# Recognition of a Pseudoalteromonas LprI-domain protein by a nanobody

The target was a lysozyme inhibitor LprI N-terminal domain-containing protein from Pseudoalteromonas, possibly a single domain of it: MMLSIFLIASLSADFHLAGKTSAGLILCENLNNKATLEKIKEYSKLYNELNSYLSSELESNSDLSNRFYSAQVDFINSFENADKDKSLDESLLTTEKCQIHINKANQLIKKFQ

The starting nanobody, numbered sequentially like the target, was: DVQLVESGGGSVQAGGSLRLSCAASGRTSIIFVVAWFRQAPGKEREFVVAIKTRRGITSYADSVKGRFTISVDNAKDTVYLQMNSLKPEDTAVYYCAAIFGSDIYSLEYQYWGLGTQVTVSS

Backbone model:
Amino acid sequence: MMLSIFLIASLSADFHLAGKTSAGLILCENLNNKATLEKIKEYSKLYNELNSYLSSELESNSDLSNRFYSAQVDFINSFENADKDKSLDESLLTTEKCQIHINKANQLIKKFQ
Amino acid sequence: DVQLVESGGGSVQAGGSLRLSCAASGRTSIIFVVAWFRQAPGKEREFVVAIKTRRGITSYADSVKGRFTISVDNAKDTVYLQMNSLKPEDTAVYYCAAIFGSDIYSLEYQYWGLGTQVTVSS
Repeated sequence: MMLSIFLIASLSADFHLAGKTSAGLILCENLNNKATLEKIKEYSKLYNELNSYLSSELESNSDLSNRFYSAQVDFINSFENADKDKSLDESLLTTEKCQIHINKANQLIKKFQ
Repeated sequence: DVQLVESGGGSVQAGGSLRLSCAASGRTSIIFVVAWFRQAPGKEREFVVAIKTRRGITSYADSVKGRFTISVDNAKDTVYLQMNSLKPEDTAVYYCAAIFGSDIYSLEYQYWGLGTQVTVSS
């Protein structure tokens, strides 16, 4: 019985996207100062829900864990490399850009349910 | 990277007060949850209190509610733990911990200080 290389590659890509998406949701929750309370709760809820589906693999699978946390770090670094005089709320954390993270989180949650 | 340094520990008599500080340095703009843990000799490390630094939401362990108060000064990147009505069972090394995440109930933290000793004598 042959191991599916496509399944392994797809899962690795999903964990990379999940890492980036989780970092985006955390930043939106804490730094999107124009968000409504309802939106802030939505960022937090989706972050927690996404991570709950991944926690077993993040604890036990070093390749997937590395993919996830590397993507998270890379996104955070791109955030901190932005022009500091421009506030991250203006360039990376607008309600429109935060909606992208919501949409990706919902797609991932559907896939992992 | 993030560095955390605790201060303010010491020895007091039961019923006394102490104020601990946790000064953060480095990439502090992404530190959104800070907690205090404590560990007595021969015991497991236990949760004391946490705060969401930008929103001010707190969560206290039952054993310290009403006696301990956490606060944050974001301009100084410093979290404080005011400990009142201290009891001998509060004797422990107190650790400051921080996490990028957003879950006030997390027990898994990324960044840790080296700890400060609190001793409460009867």

All structures and changes in binding described here were computed, not measured.

## The helical face and its flanks

The first design combined R27N in CDR1 with F100Y and S102R in CDR3, and ranked far lower than the starting nanobody. Binder R27 had bonded to target N77 and E80, and binder S102 to target E29, while binder F100 lay against target A23, I26, L27, Q72 and I76. No reliable pose remained to separate the mutations' effects.

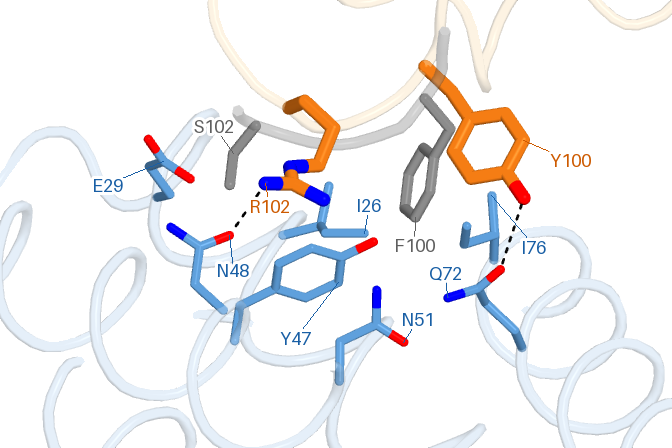
F100Y and S102R near target I26, E29 and I76, with old side chains gray, new ones orange and target residues blue. These views use one predicted model apiece and draw its polar contacts as dashes; a bond that most other predictions lack is treated as absent in the text.

S29V, R55V and F100R were together predicted to impair binding, and left the pose uncertain. In CDR2, R55 had donated a hydrogen bond to the backbone of target E29, which a valine side chain cannot do. Arginine at 100 probably suited its largely hydrophobic surroundings poorly.

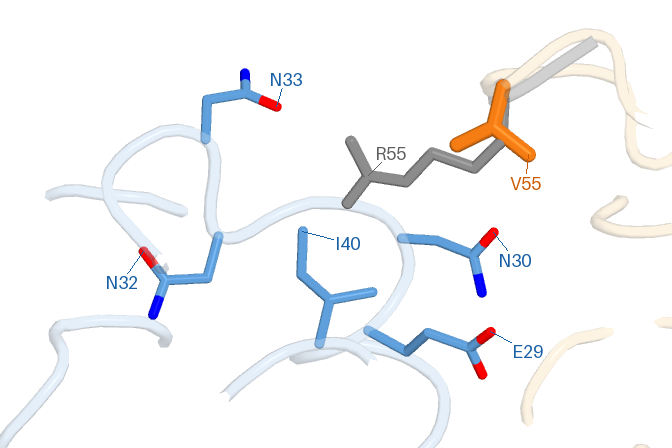
R55V, overlaid on the earlier pose, near target E29 and I40.

With R27T, I30F and F100Y, the nanobody ranked lower and had no dependable placement. Threonine could not replace the salt bridge to target E80, and phenylalanine added bulk where I30 had only grazed target I76 and E80.

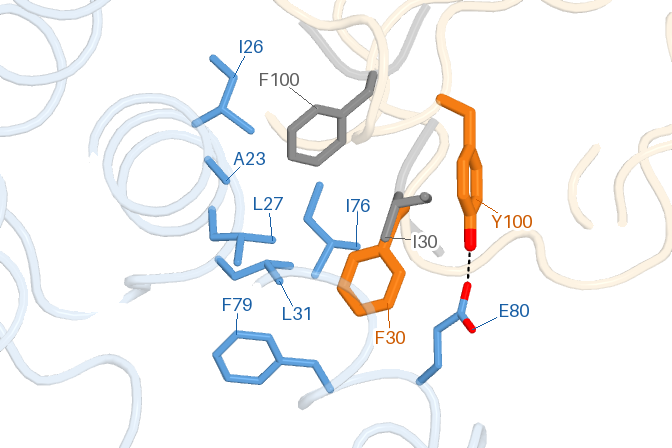
I30F and F100Y near target L27, I76 and E80.

The pair S29R and R55H was predicted to improve binding and became the working design. Binder S29 had scarcely reached target E80, whereas arginine formed a salt bridge with target D83, a plausible source of the gain. Histidine preserved the contacts with target I40 and the E29 backbone.

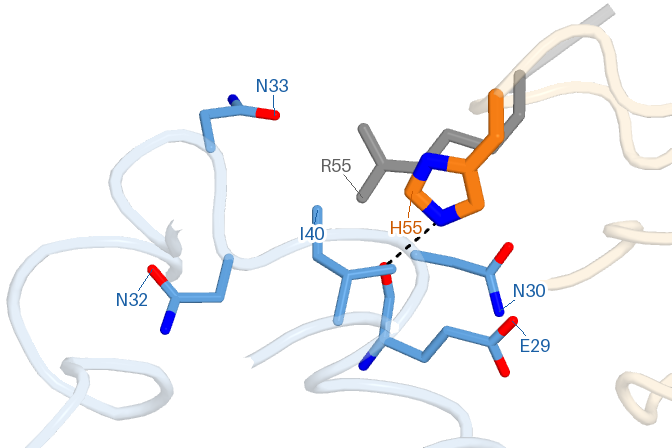
R55H beside target E29 and I40.

R29S, S102I and Y105N ranked higher and were carried forward. Binder S102 had hydrogen-bonded to target E29, but isoleucine nestled against target I26, E29, S44 and Y47. This added burial may have outweighed the lost bridge to target D83, as the restored serine settled against target L88. Binder G101 also gained a backbone hydrogen bond to target N30, while position 105 made no lasting contact.

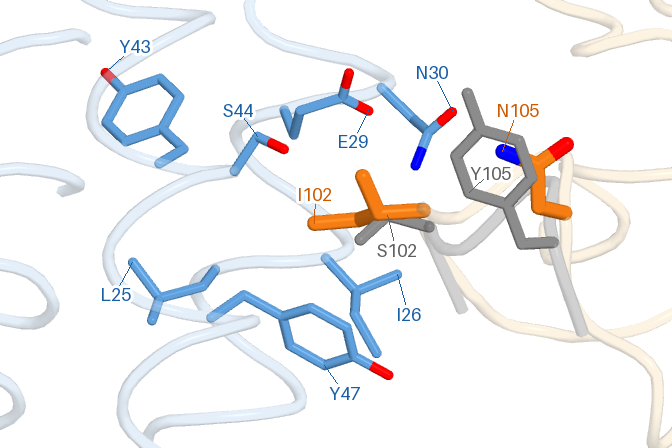
S102I and Y105N, shown with target I26, E29, S44 and Y47.

## Around target I26, L27 and N30

A design bearing S29E, F32L and F100Q ranked far below the working design, without a credible pose. Binder F32 had covered target I26, L27, N30 and L31, adjoining the surface under binder F100. Shrinking one side chain and making the other polar probably weakened a shared hydrophobic core.

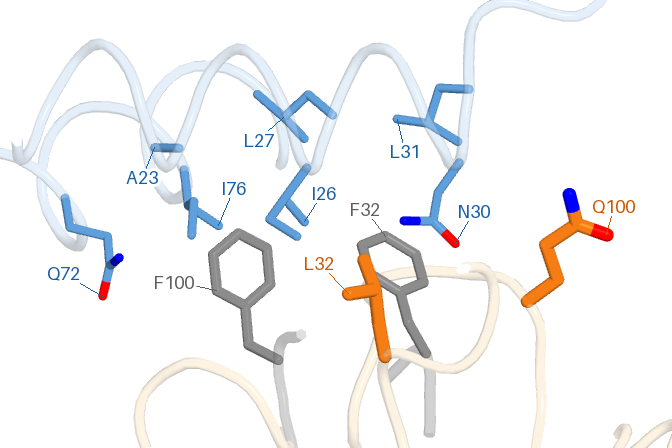
F32L and F100Q near target I26, L27, L31 and I76.

F100Y with G101S was predicted to impair binding severely, and no pose could be trusted. Tyrosine brought a hydroxyl toward a mostly nonpolar patch. Serine may have disturbed the backbone shape that let binder G101 bond to target N30.

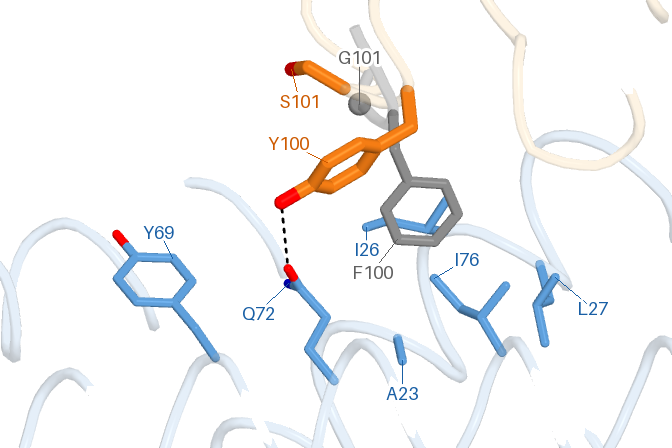
F100Y and G101S near target A23, I26, L27 and I76.

Combining I30P and G101K sent the design far down the ranking and left its placement unresolved. Binder I30 had only brushed target I76 and L88, so proline may have mattered more by constraining CDR1. Lysine demanded room that glycine had not needed.

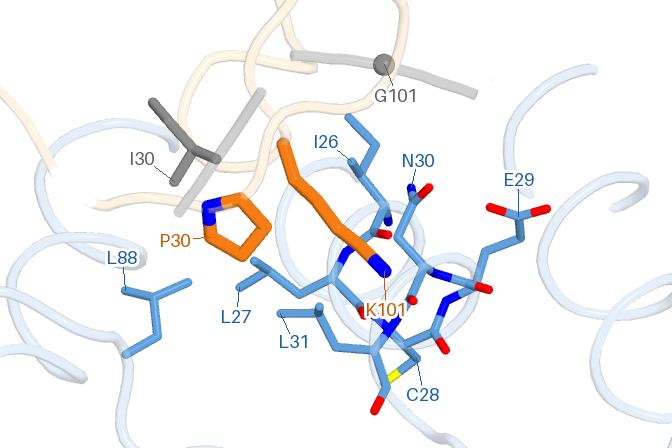
G101K and I30P, overlaid on the earlier pose, near target I26, N30 and L88.

## The target loop at N32

The CDR2 mutations R54K, H55R and I57V were predicted to improve binding, and all entered the working design. Lysine rested on target L31 as arginine had, and position 57 stayed clear of the target. Binder R55 gave up histidine's bond to the target E29 side chain but reached the backbones of both E29 and N32. Its length and multiple hydrogen-bond donors may explain the gain.

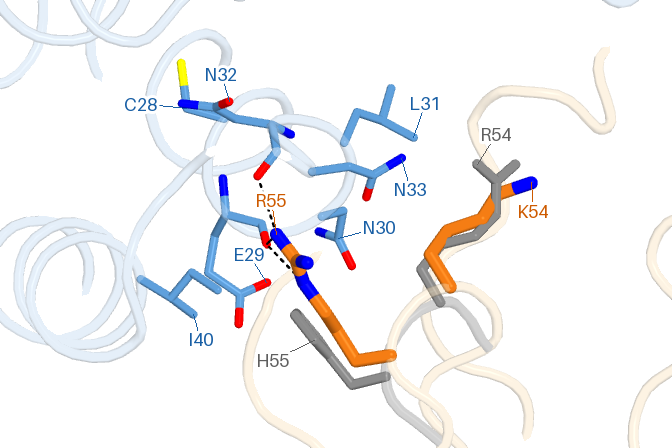
H55R and R54K beside target E29, L31, N32 and I40.

## The rims near target E80 and N48

R27Q, S29T and I102L yielded a design that ranked lower. Glutamine exchanged the salt bridge with target E80 for a neutral hydrogen bond and lost target N77. Threonine also bonded to target E80, abandoning serine's bond to the target K86 backbone. Leucine touched the same residues as isoleucine, so the CDR1 changes seemed the likelier cause.

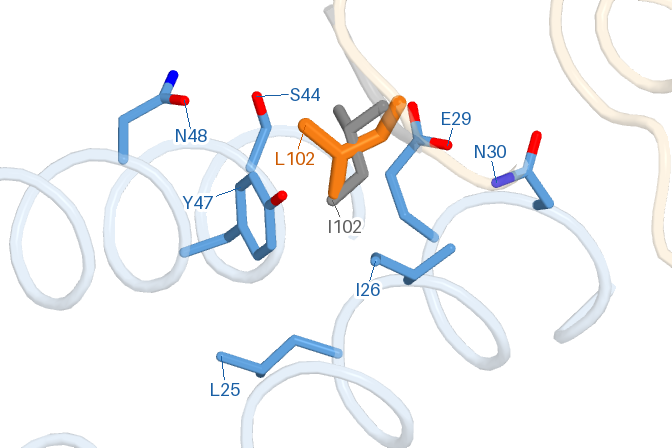
I102L against target I26, E29, S44 and Y47.

I99K and D103N in CDR3 together ranked higher and were retained. Binder D103 had lacked a stable contact, whereas asparagine hydrogen-bonded to target N48, plausibly because an amide can both donate and accept. Position 99 made no persistent contact in either form, though an indirect contribution remained possible.

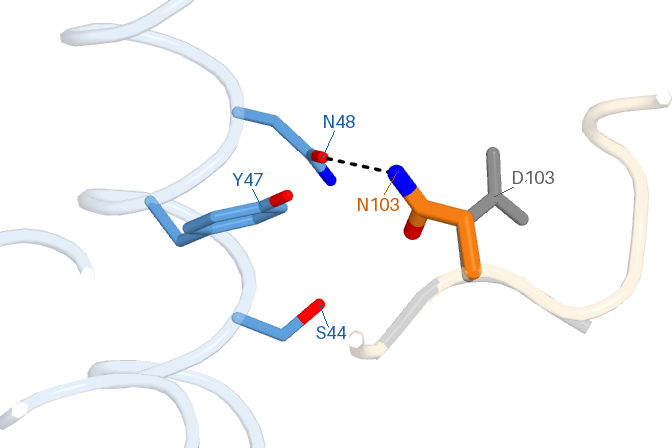
D103N near target S44, Y47 and N48.

## The hydrophobic center and its borders

For I30V with F32Y, the prediction was greatly impaired binding and an uncertain pose. Valine trimmed a marginal contact, while tyrosine added a hydroxyl to the ring lying on target I26, L27 and L31. That patch may have offered it neither room nor a partner.

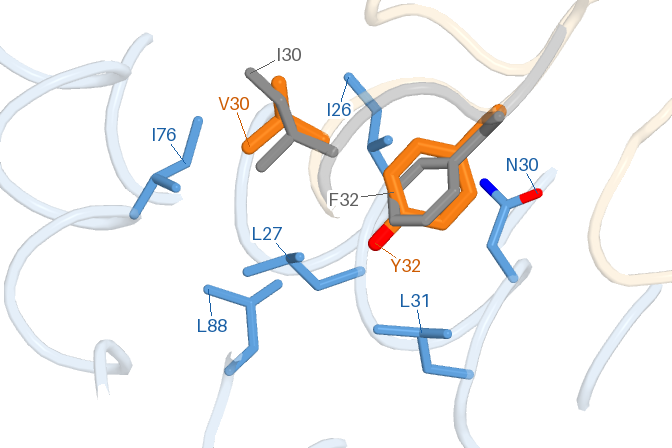
F32Y and I30V, overlaid on the earlier pose, near target I26, L27 and L31.

The design with K54D and N103S ranked much lower and had no convincing pose. Aspartate replaced the long chain resting on target L31 with a short, negative one, possibly repelled by target E29. Serine may have been too short to reach target N48.

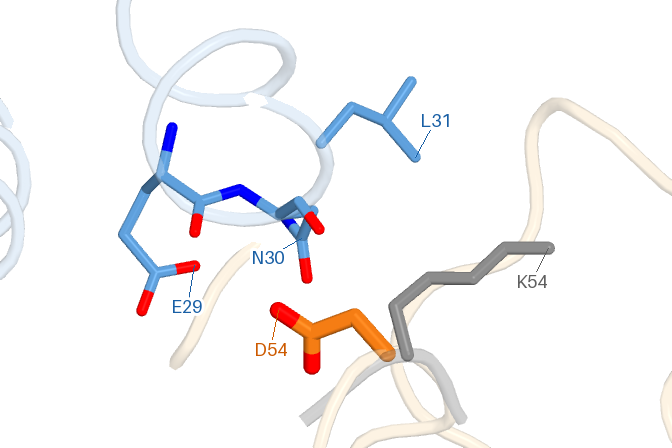
K54D, overlaid on the earlier pose, near target E29, N30 and L31.

R27Y and N103I were predicted to impair binding sharply. Tyrosine lay across target I76, E80 and D83 and bonded to the I76 backbone, but lost arginine's polar links to target N77 and E80. Isoleucine could not hydrogen-bond to target N48, and binder K52 lost its bond to target N30. The new packing apparently did not compensate.

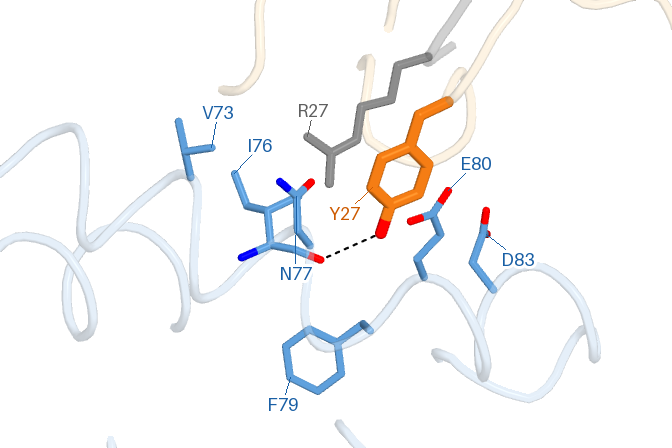
R27Y near target I76, N77, E80 and D83.

Reverting CDR3 positions through I102S and N103D placed the design far lower. Serine regained its bond to target E29 but gave up isoleucine's broad packing, and aspartate hardly met target N48. Binder K52 and G101 also lost their bonds to target N30, suggesting that the mutated pair had helped seat both loops.

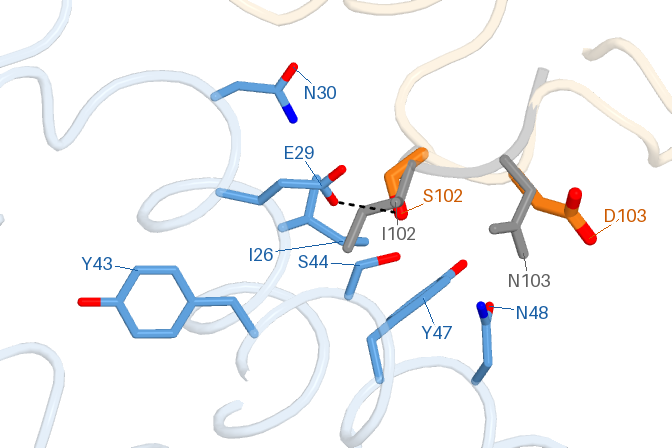
I102S and N103D near target E29, Y47 and N48.

S29R, G101I and I102L ranked far lower, with no reliable placement. Arginine at 29 had featured in an earlier gain, and leucine at 102 had previously preserved the packing. Suspicion therefore fell on the branched side chain at 101, where glycine's backbone had bonded to target N30.

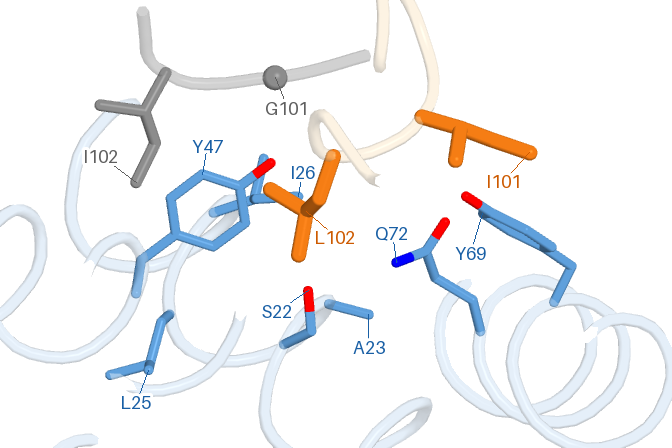
I102L and G101I, overlaid on the earlier pose, near target L25, I26 and Y47.

A large impairment of binding was predicted for S29F, F32L and F100V, and the pose was indeterminate. Both central rings gave way to smaller aliphatic groups, suggesting that hydrophobicity without the right shape was insufficient. Phenylalanine at 29 also lacked serine's hydroxyl for bonding to the target K86 backbone.

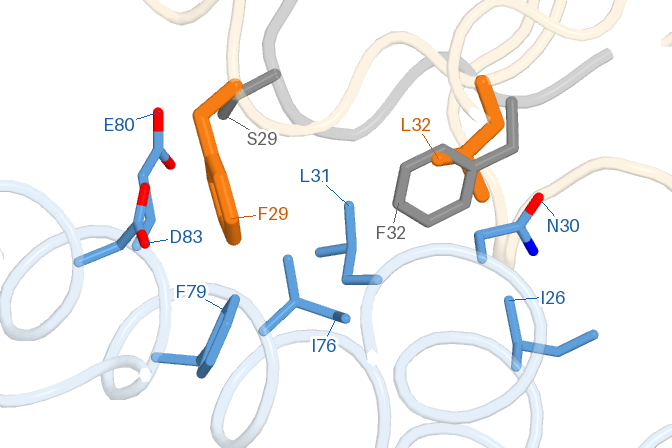
S29F and F32L near target I26, L31 and E80.

R27K, G101F and N103V together ranked much lower and gave no trustworthy pose. Lysine kept the positive charge but lacked the forked end with which arginine could span target N77 and E80. Phenylalanine may have crowded position 101, and valine removed the amide that had met target N48.

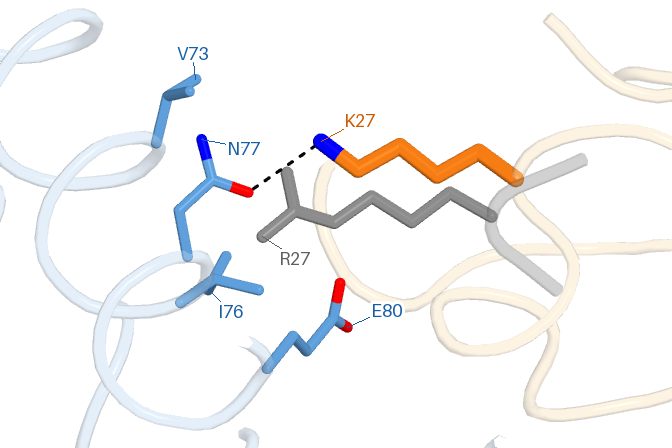
R27K near target N77 and E80.

## What the target favored

The best design ranked far above the start and had a confidently predicted interface. Its net mutations were R54K, I57V, I99K, S102I, D103N and Y105N.

Its sequence was: DVQLVESGGGSVQAGGSLRLSCAASGRTSIIFVVAWFRQAPGKEREFVVAIKTKRGVTSYADSVKGRFTISVDNAKDTVYLQMNSLKPEDTAVYYCAAKFGININSLEYQYWGLGTQVTVSS

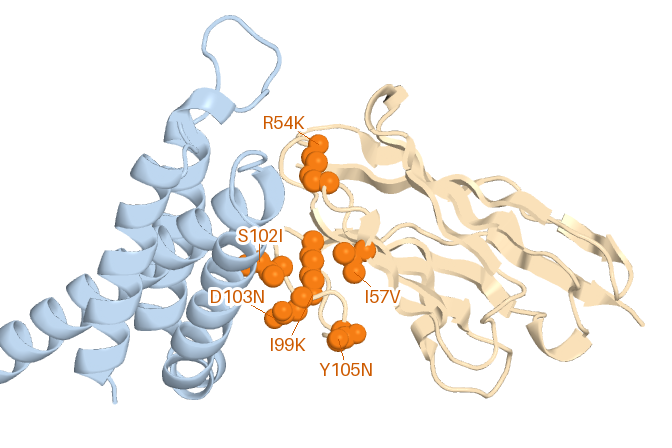
The final complex, with the target pale blue, the binder pale orange and side chains differing from the start as orange spheres.

The predictions favored a hydrophobic center, with binder F32 and F100 over target I26 and L27, and binder I102 extending toward target Y47. Between F100 and I102 they favored glycine, whose backbone bonded to target N30.

Around this center, the preferred side chains were polar. Binder R27 engaged target N77 and E80, binder S29 met the target K86 backbone, and binder N103 paired with target N48. In CDR2, long basic residues were favored: K52, never varied, against target E29 and N30, K54 on target L31, and R55 along the backbones of target E29 and N32.

The predictions argued against replacing either central phenylalanine, even with tyrosine, adding a side chain at 101, removing R27, or placing acids at 54 or 103. Because every design carried several mutations, each preference remained an inference from combined changes.